Client: What surface does this minibinder cover on its target, the ribosomal subunit interface protein from Mycoplasmatota?

The target sequence is: MNFTIRWKDCKKSDAIANHLQNKMDNFQDFHFVEDDGKVEIVYYAKQNKYTCRMNVHVKTKGIIRAEANAYDVITSINDCANKITDQLRRVKTQFKDR

The 90-residue starting binder is: MSEREREAERELRRRLRRILEDYERGVSLEEVGRRVREAFEEALRRVGMSKEELPENADEDRDLILNIIAFVEGSIPVPGLIAALRRGLQ

Predicted starting complex, target first:
């Protein structure tokens, strides 16, 4: 999948970007997921906390969004990706019911 | 994954657990960061891998290793590294 990453209050990391690439690619296991997405990684220094936000484009449904917070960045990404996957499963069920 | 890689991963895990224990007994954030970096670099040397290659071959500690690499790359500070150690070494 082609996607952009916005880094807010944290430095770019190739390790994080590669991990995001794997997560975003896995969403395309759902055939209705388009080849365009957005990710935001935010660090909140006072709380020592990360927020991951993801936008994924779905044919005929528009944009699916998720957000997750965690004390470590990789967990925030994993939890956010799981929330997107849960939404994609619901979309898949709706298509089958049609 | 080779037995040498499994042994290095187990040794890295043991060293990281000790570092976390020392932090909880009062070792400074700066010293934690230095010790984690040293332990990770030694693990890379023992298996002859780059930091980019190691997560692809990790079996049990992939997410922990990714957090350590992000720390080494400057994306996360030591408090975030400690959170990753606490989660990954349970």
């Amino acid at each position: 999948m082609n996607f952009t990453i916005r880094w807010k209050d944290c430095k770019k990391s190739d390790a994080i970007a590669n991990h995001l690439q794997n997560k975003m690619d896995n969403f395309q296991d759902f055939h209705f997921v388009e080849d365009d997405g957005k990710v935001e990684i935010v660090y909140y220094a006072k709380q020592n906390k990360y927020t991951c936000r993801m936008n994924v484009h779905v044919k005929t449904k528009g944009i699916i969004r998720a957000e997750a917070n965690a004390y470590d960045v990789i967990t925030s990404i994993n939890d956010c990706a799981n929330k997107i996957t849960d939404q994609l499963r619901r979309v898949k069920t709706q298509f089958k019911d049609r | 994954m080779s037995e040498r890689e499994r042994e290095a991963e187990r040794e890295l895990r043991r060293r990281l657990r000790r570092i976390l224990e020392d932090y909880e007994r009062g070792v400074s954030l700066e010293e934690v960061g230095r010790r984690v970096r040293e332990a990770f670099e030694e693990a890379l040397r023992r298996v002859g891998m780059s930091k980019e290659e190691l997560p692809e071959n990790a079996d049990e500690d992939r997410d922990l290793i990714l957090n350590i690499i992000a720390f080494v790359e400057g994306s996360i500070p030591v408090p975030g590294l400690i959170a990753a150690l606490r989660r990954g070494l349970q």

Consultant: It covers a helical patch around target Ala15, Ile16, His19 and Ile74, the loops bearing Ser13 and Asp72, and strand residues Tyr43, Asn48 and Tyr50. The binder uses helices 4 and 5 and their connecting loop. All structures and outcomes here are computed predictions, not measurements. Each mutant is compared with the template, the best binder so far.

Client: Binder Ala70 in helix 4 rests against target Ile16, and Arg87 in helix 5 hydrogen-bonds to target Thr75. Can p.Ala70Phe + p.Arg87Asp be regarded as beneficial?

Consultant: No, it is predicted to be highly detrimental, leaving no reliable binding pose. Crowding by phenylalanine or the charge reversal could be responsible.

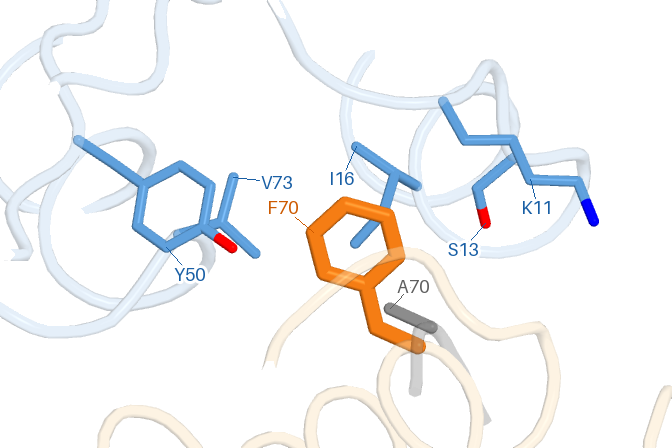
The p.Ala70Phe swap, old side chain gray and new orange, with target residues including Ile16 and Val73 in blue. Throughout, dashed lines are the polar contacts of just the one model drawn; a bond that most other predictions lack is treated as absent in the text.

Client: Binder loop residue Ser75 hydrogen-bonds to the target's Lys11 backbone. Does p.Ser75Glu make a better binder?

Consultant: No, a much worse one in prediction, with no dependable placement. Glutamate may be too long to fit against that backbone.

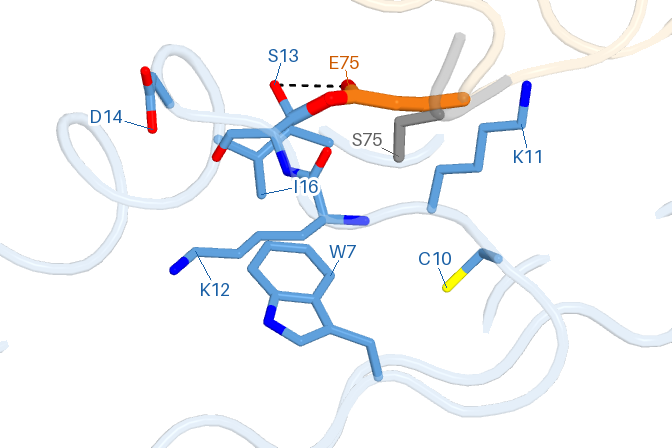
The p.Ser75Glu swap beside target Lys11, Lys12 and Ser13.

Client: In helix 4, Asn67 hydrogen-bonds to target Asp72 and touches Ile74, while binder Glu73 bonds to target Ser13 and the Asp14 and Ala15 backbone. Tell me if p.Asn67Val + p.Glu73Ser compromises binding.

Consultant: Yes, predicted binding is severely compromised. The pose becomes uncertain, perhaps through lost hydrogen bonds, though neither swap can be singled out.

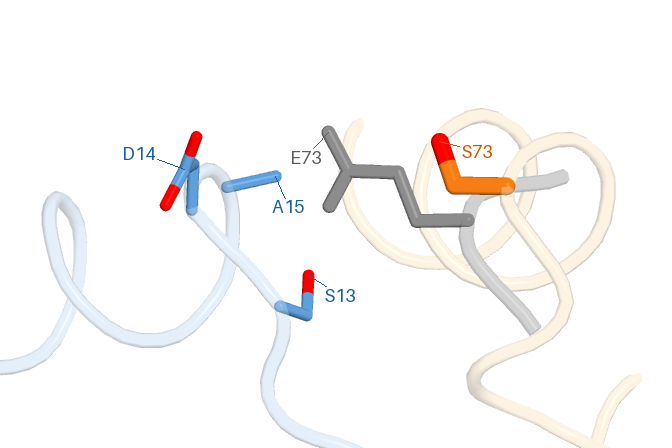
The p.Glu73Ser swap with target Ser13, Asp14 and Ala15.

Client: True or false: p.Glu73His, replacing that same hydrogen-bonding glutamate, changes binding very little.

Consultant: False; modelled binding deteriorates sharply, and no clear pose emerges. Glutamate probably caps the exposed backbone amides where the target helix begins, a job histidine does poorly.

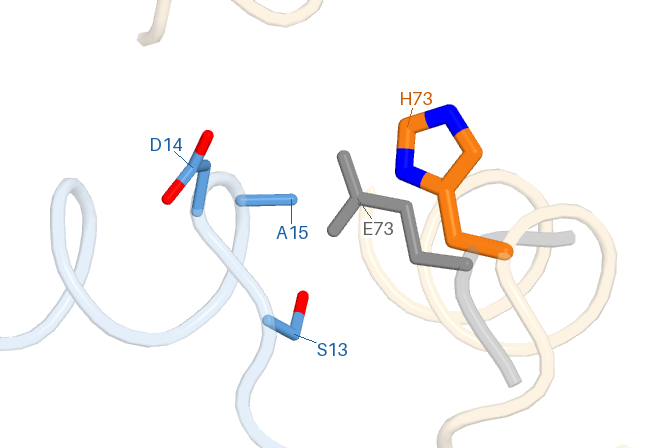
The p.Glu73His swap near target Ser13, Asp14 and Ala15.

Client: Binder Glu73 also lies near the like-charged target Asp14. Can p.Glu73Arg be considered beneficial?

Consultant: No, it is computed to be very detrimental, without a trustworthy pose. Accepting hydrogen bonds apparently matters more than complementing that charge.

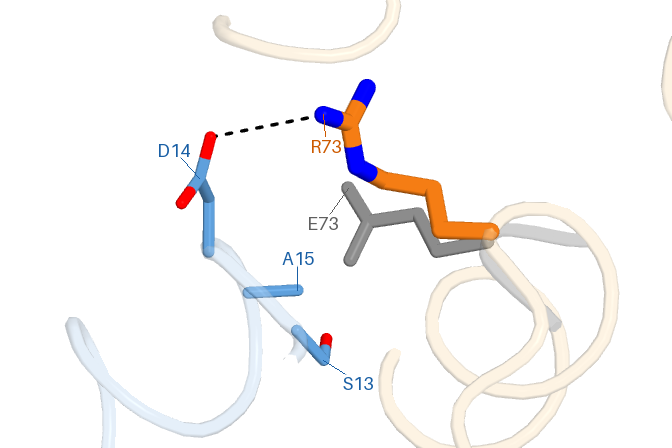
The p.Glu73Arg swap near target Ser13, Asp14 and Ala15.

Client: Leu66 in helix 4 lies against target His19 and Ile74, and Ala84 in helix 5 against target Asp72. Does p.Leu66His + p.Ala84Met improve the binder?

Consultant: No, it is predicted to be far worse and cannot be placed reliably. Histidine may spoil hydrophobic packing, or methionine may be too bulky.

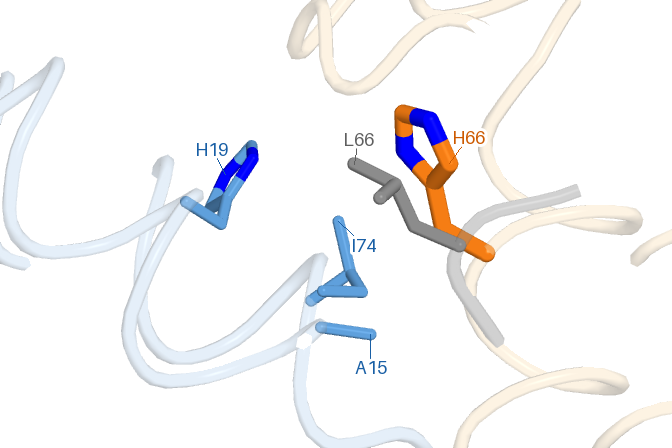
The p.Leu66His swap with target Ala15, His19 and Ile74.

Client: Binder Leu12 and Tyr23, in helix 1, make no consistent target contact. Tell me if p.Leu12Phe + p.Tyr23Glu compromises binding.

Consultant: It doesn't; it strengthens predicted binding, and both swaps enter the template. Neither new residue steadily touches the target, so contacts don't explain the gain.

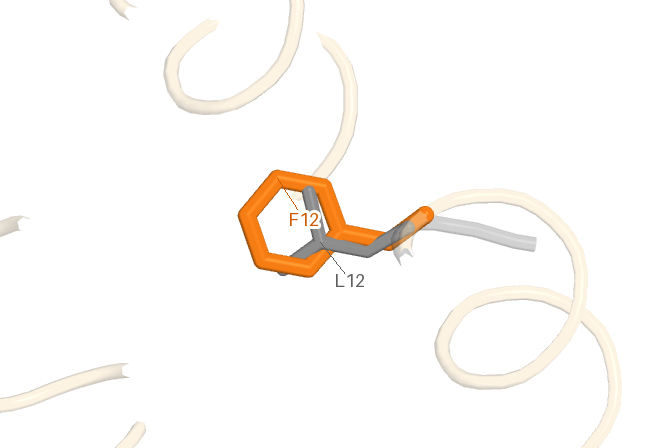
The p.Leu12Phe swap, with no target residue close enough to draw.

Client: Gly80 in helix 5 hydrogen-bonds through its backbone to target Asn48. True or false: p.Gly80Ser changes binding very little.

Consultant: False; computed binding improves, and the swap joins the template. Serine keeps that bond and adds one to the target's Tyr71 backbone, while binder Ser75 gains contact with target Ser13. A small hydroxyl probably supplies an extra anchor without crowding.

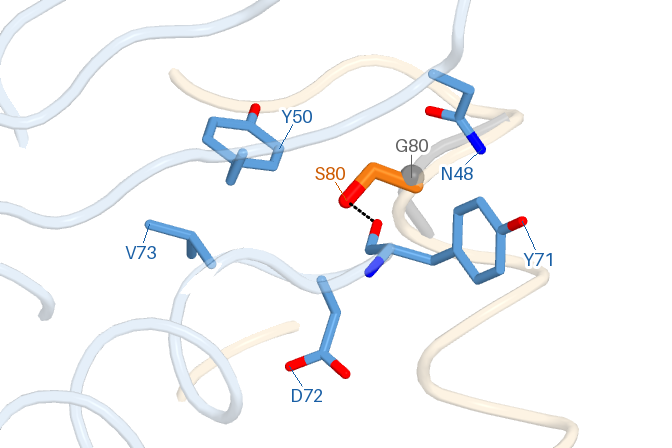
The p.Gly80Ser swap with target Asn48, Tyr50 and Tyr71.

Client: Binder Asn67 contacts target Asp72 and Ile74; binder Ser75 now bonds to the target's Lys11 and Lys12 backbone. Is p.Asn67Ser + p.Ser75Asp beneficial?

Consultant: No, it is predicted to be inconsequential, so the template stays. Ser67 only grazes its partners, and Asp75 loses the backbone bonds but still touches target Ser13. Binder Glu73 loses its bonds to target Ser13 and Asp14. Reduced repulsion from Asp14, and new packing of binder Pro79 against target Asn48, may compensate.

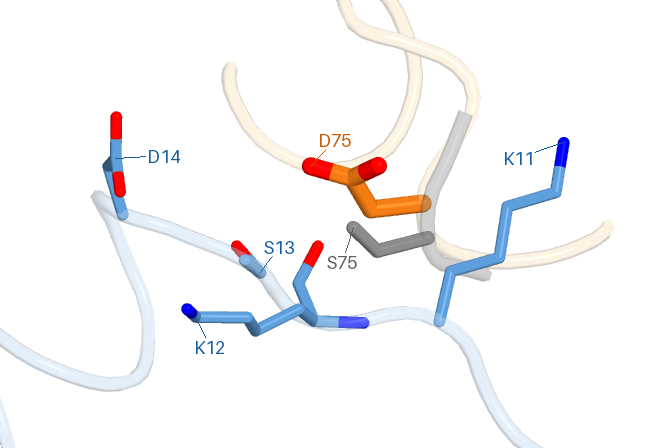
The p.Ser75Asp swap beside target Lys11, Lys12 and Ser13.

Client: Does p.Asn67Ser alone, at that contact with target Asp72 and Ile74, make a better binder?

Consultant: No, a worse one, by prediction. Serine bonds to Asp72 but loses the packing against both residues, probably because it is shorter. This suggests binder Asp75 offset a loss in the previous mutant.

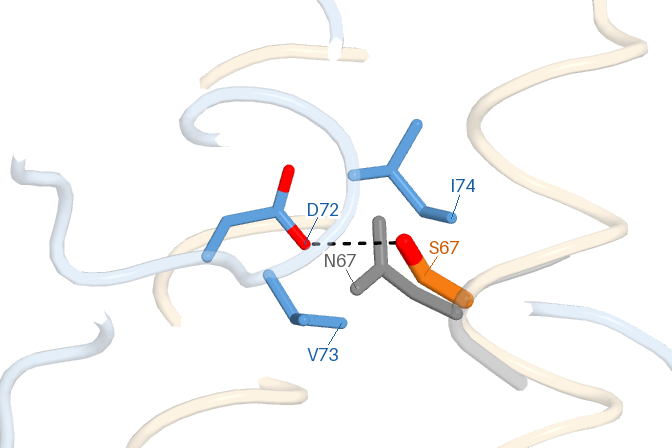
The p.Asn67Ser swap with target Asp72, Val73 and Ile74.

Client: The template's Glu73 still bonds to target Ser13, Asp14 and Ala15. Tell me if p.Glu73Leu compromises binding.

Consultant: Yes, modelled binding is badly compromised. Leucine makes no lasting contact, and binder Ile69 and Ile76 lose target Ala15 and Tyr50, respectively. The polar anchor seems to support neighbouring packing.

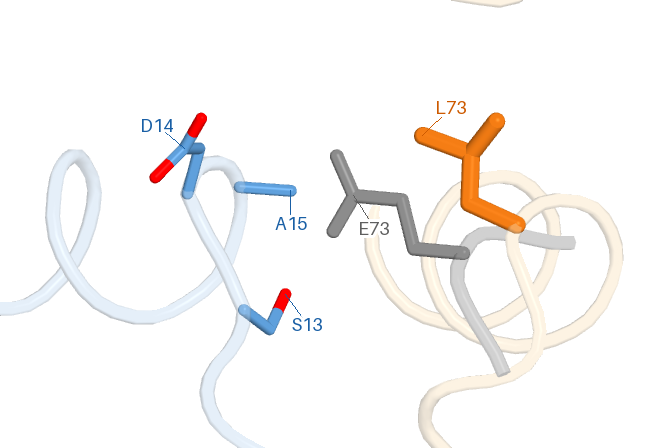
The p.Glu73Leu swap near target Ser13, Asp14 and Ala15.

Client: Binder loop residue Pro77 leans on target Tyr43, while Leu85 in helix 5 has no regular target partner. True or false: p.Pro77Phe + p.Leu85Ala changes binding very little.

Consultant: False; expected binding deteriorates greatly. Phe77 still meets Tyr43, and binder Ser75 trades packing with target Ser13 for a backbone bond to Tyr50. Binder Pro79 and Ala83 lose target Asn48 and Tyr71. The loop may need proline's rigidity, or alanine may loosen the fold.

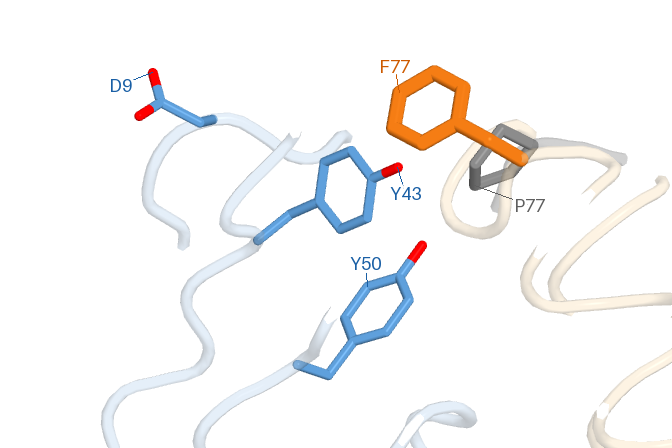
The p.Pro77Phe swap with target Asp9, Tyr43 and Tyr50.

Client: On this template, can p.Glu73His, replacing the partner of target Ser13, Asp14 and Ala15, be regarded as beneficial?

Consultant: No, it is predicted to be detrimental. Histidine finds no stable partner and binder Ile76 loses target Tyr50, again consistent with a missing helix cap.

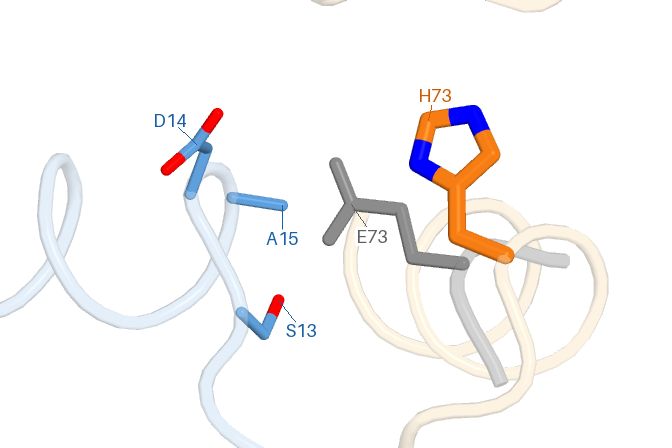
The p.Glu73His swap beside target Ser13, Asp14 and Ala15.

Client: In helix 5, Ser80 bonds to target Asn48 and Tyr71, and binder Ala83 touches that tyrosine. Does p.Ser80Tyr + p.Ala83Ile make a better binder?

Consultant: No, a far worse one is predicted, with no convincing pose. This face probably sits too close to the target for one or both larger side chains.

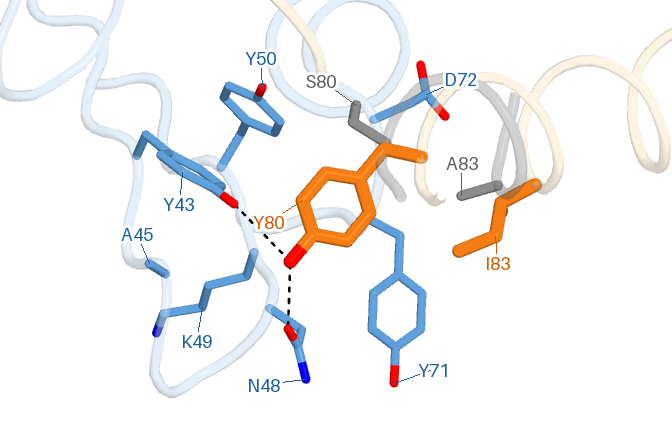
The p.Ser80Tyr + p.Ala83Ile swaps with target Asn48, Tyr50 and Tyr71.

Client: Asp63 in helix 4 touches target Ile74 and bonds to Asn78; binder Arg87 bonds to target Thr75. Tell me if p.Asp63Trp + p.Arg87Gln compromises binding.

Consultant: Yes, computed binding suffers heavily. Tryptophan lies against target Asp72 and Ile74, but both hydrogen bonds disappear. Target His19 also loses its bond to binder Arg62, while gaining contact with binder Ala58. The added packing apparently cannot replace these polar links.

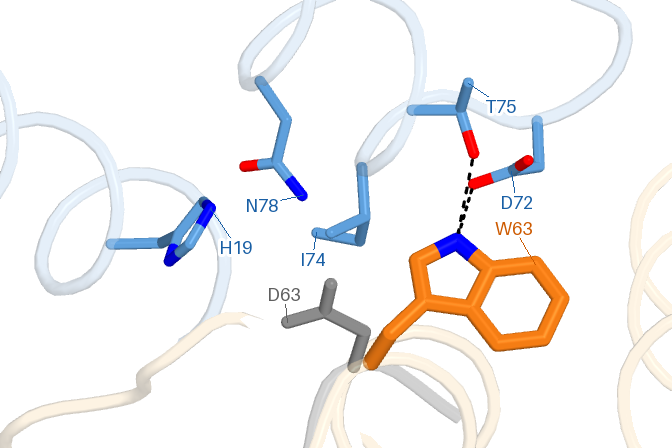
The p.Asp63Trp swap with target Asp72, Ile74 and Asn78.

Client: Ile69 in helix 4 touches target Ala15, and binder Pro77 touches target Tyr43. True or false: p.Ile69Asn + p.Pro77Lys changes binding very little.

Consultant: False; predicted binding deteriorates steeply. Both contacts persist, and binder Glu73 gains contacts with target Lys11 and Ser13. However, binder Ser75, Pro79 and Ala83 change contacts just as in the Phe77 mutant. That points to proline shaping the loop, although neither mutant isolates it.

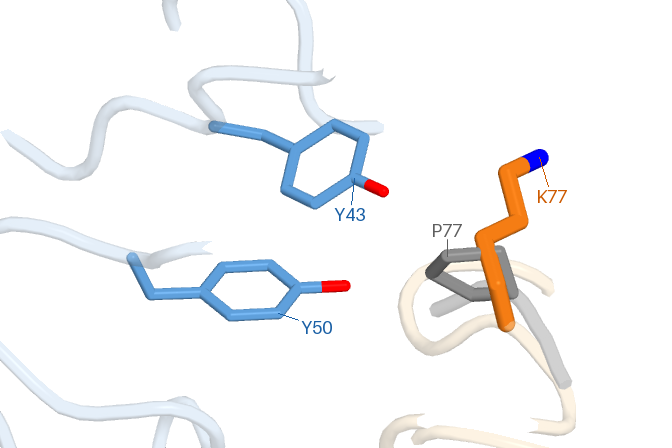
The p.Pro77Lys swap with target Tyr43 and Tyr50.

Client: Binder Pro55 in helix 3 and Ala58 in the following loop lack steady target contacts. Is p.Pro55Ala + p.Ala58Phe beneficial?

Consultant: Yes, it is predicted to be beneficial, and the template takes both swaps. Neither new residue consistently reaches the target, so the contacts offer no explanation.

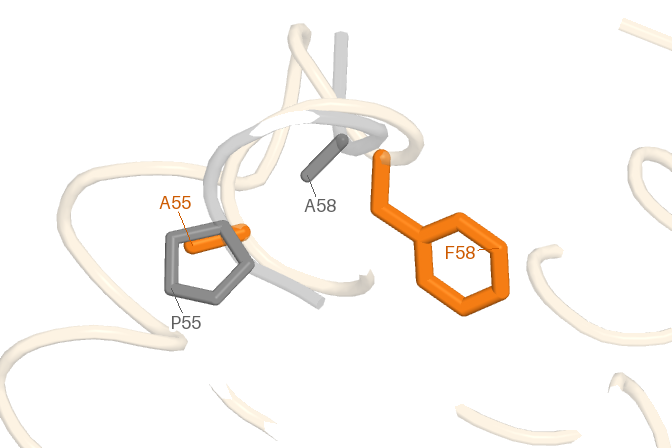
The p.Pro55Ala + p.Ala58Phe swaps, with no target residue near enough to draw.

Client: Binder Glu73 now bonds to target Ser13 and Asp14; binder Ser75 bonds to the target's Lys12 backbone and touches Ser13. Does p.Glu73Ser + p.Ser75Thr make a better binder?

Consultant: No, a worse one, as modelled. Ser73 has no steady contact, and Thr75 rests against target Lys11 and Ser13 without the backbone bond. Lost hydrogen bonds at either position could explain it.

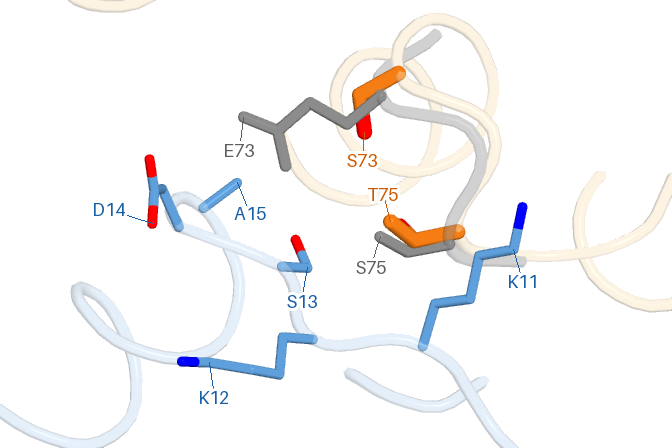
The p.Glu73Ser + p.Ser75Thr swaps with target Lys11 through Ala15.

Client: Which design is best overall?

Consultant: The one carrying p.Leu12Phe + p.Tyr23Glu + p.Pro55Ala + p.Ala58Phe + p.Gly80Ser. It is predicted to bind far better than the start, with a confidently modelled interface that adds a salt bridge from binder Arg87 to target Asp72.

Its sequence is: MSEREREAEREFRRRLRRILEDEERGVSLEEVGRRVREAFEEALRRVGMSKEELAENFDEDRDLILNIIAFVEGSIPVPSLIAALRRGLQ

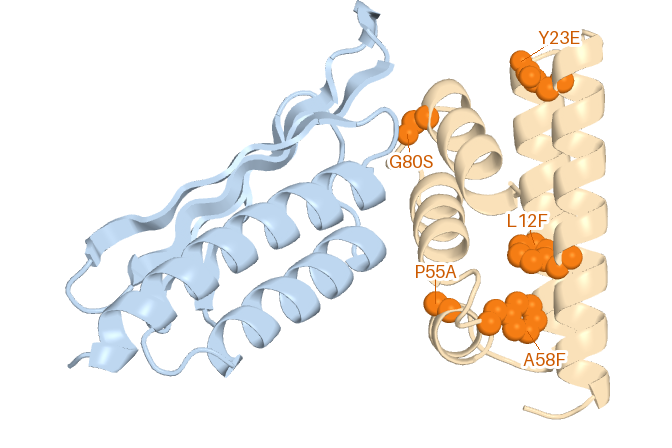
The whole final complex, target pale blue and binder pale orange, with side chains that differ from the start as orange spheres.

Client: What does this target want from a binder?

Consultant: The predictions most clearly favor glutamate at binder position 73, accepting hydrogen bonds around target Ser13 and Asp14; asparagine at 67, both bonding and packing at target Asp72; and serine at 80, reaching the target's Tyr71 backbone. Position 75 seems to suit a short polar side chain.

Less certainly, because the swaps came in pairs, they favor binder Pro77 in the loop, hydrophobic Leu66 and Ile69, small residues at 70, 83 and 84, and the polar links of Asp63 and Arg87. Swaps away from the interface can also help. The predictions argue against replacing Glu73, putting glutamate at 75, shortening Asn67 on its own, or adding bulk where the binder's helices lie close to the target.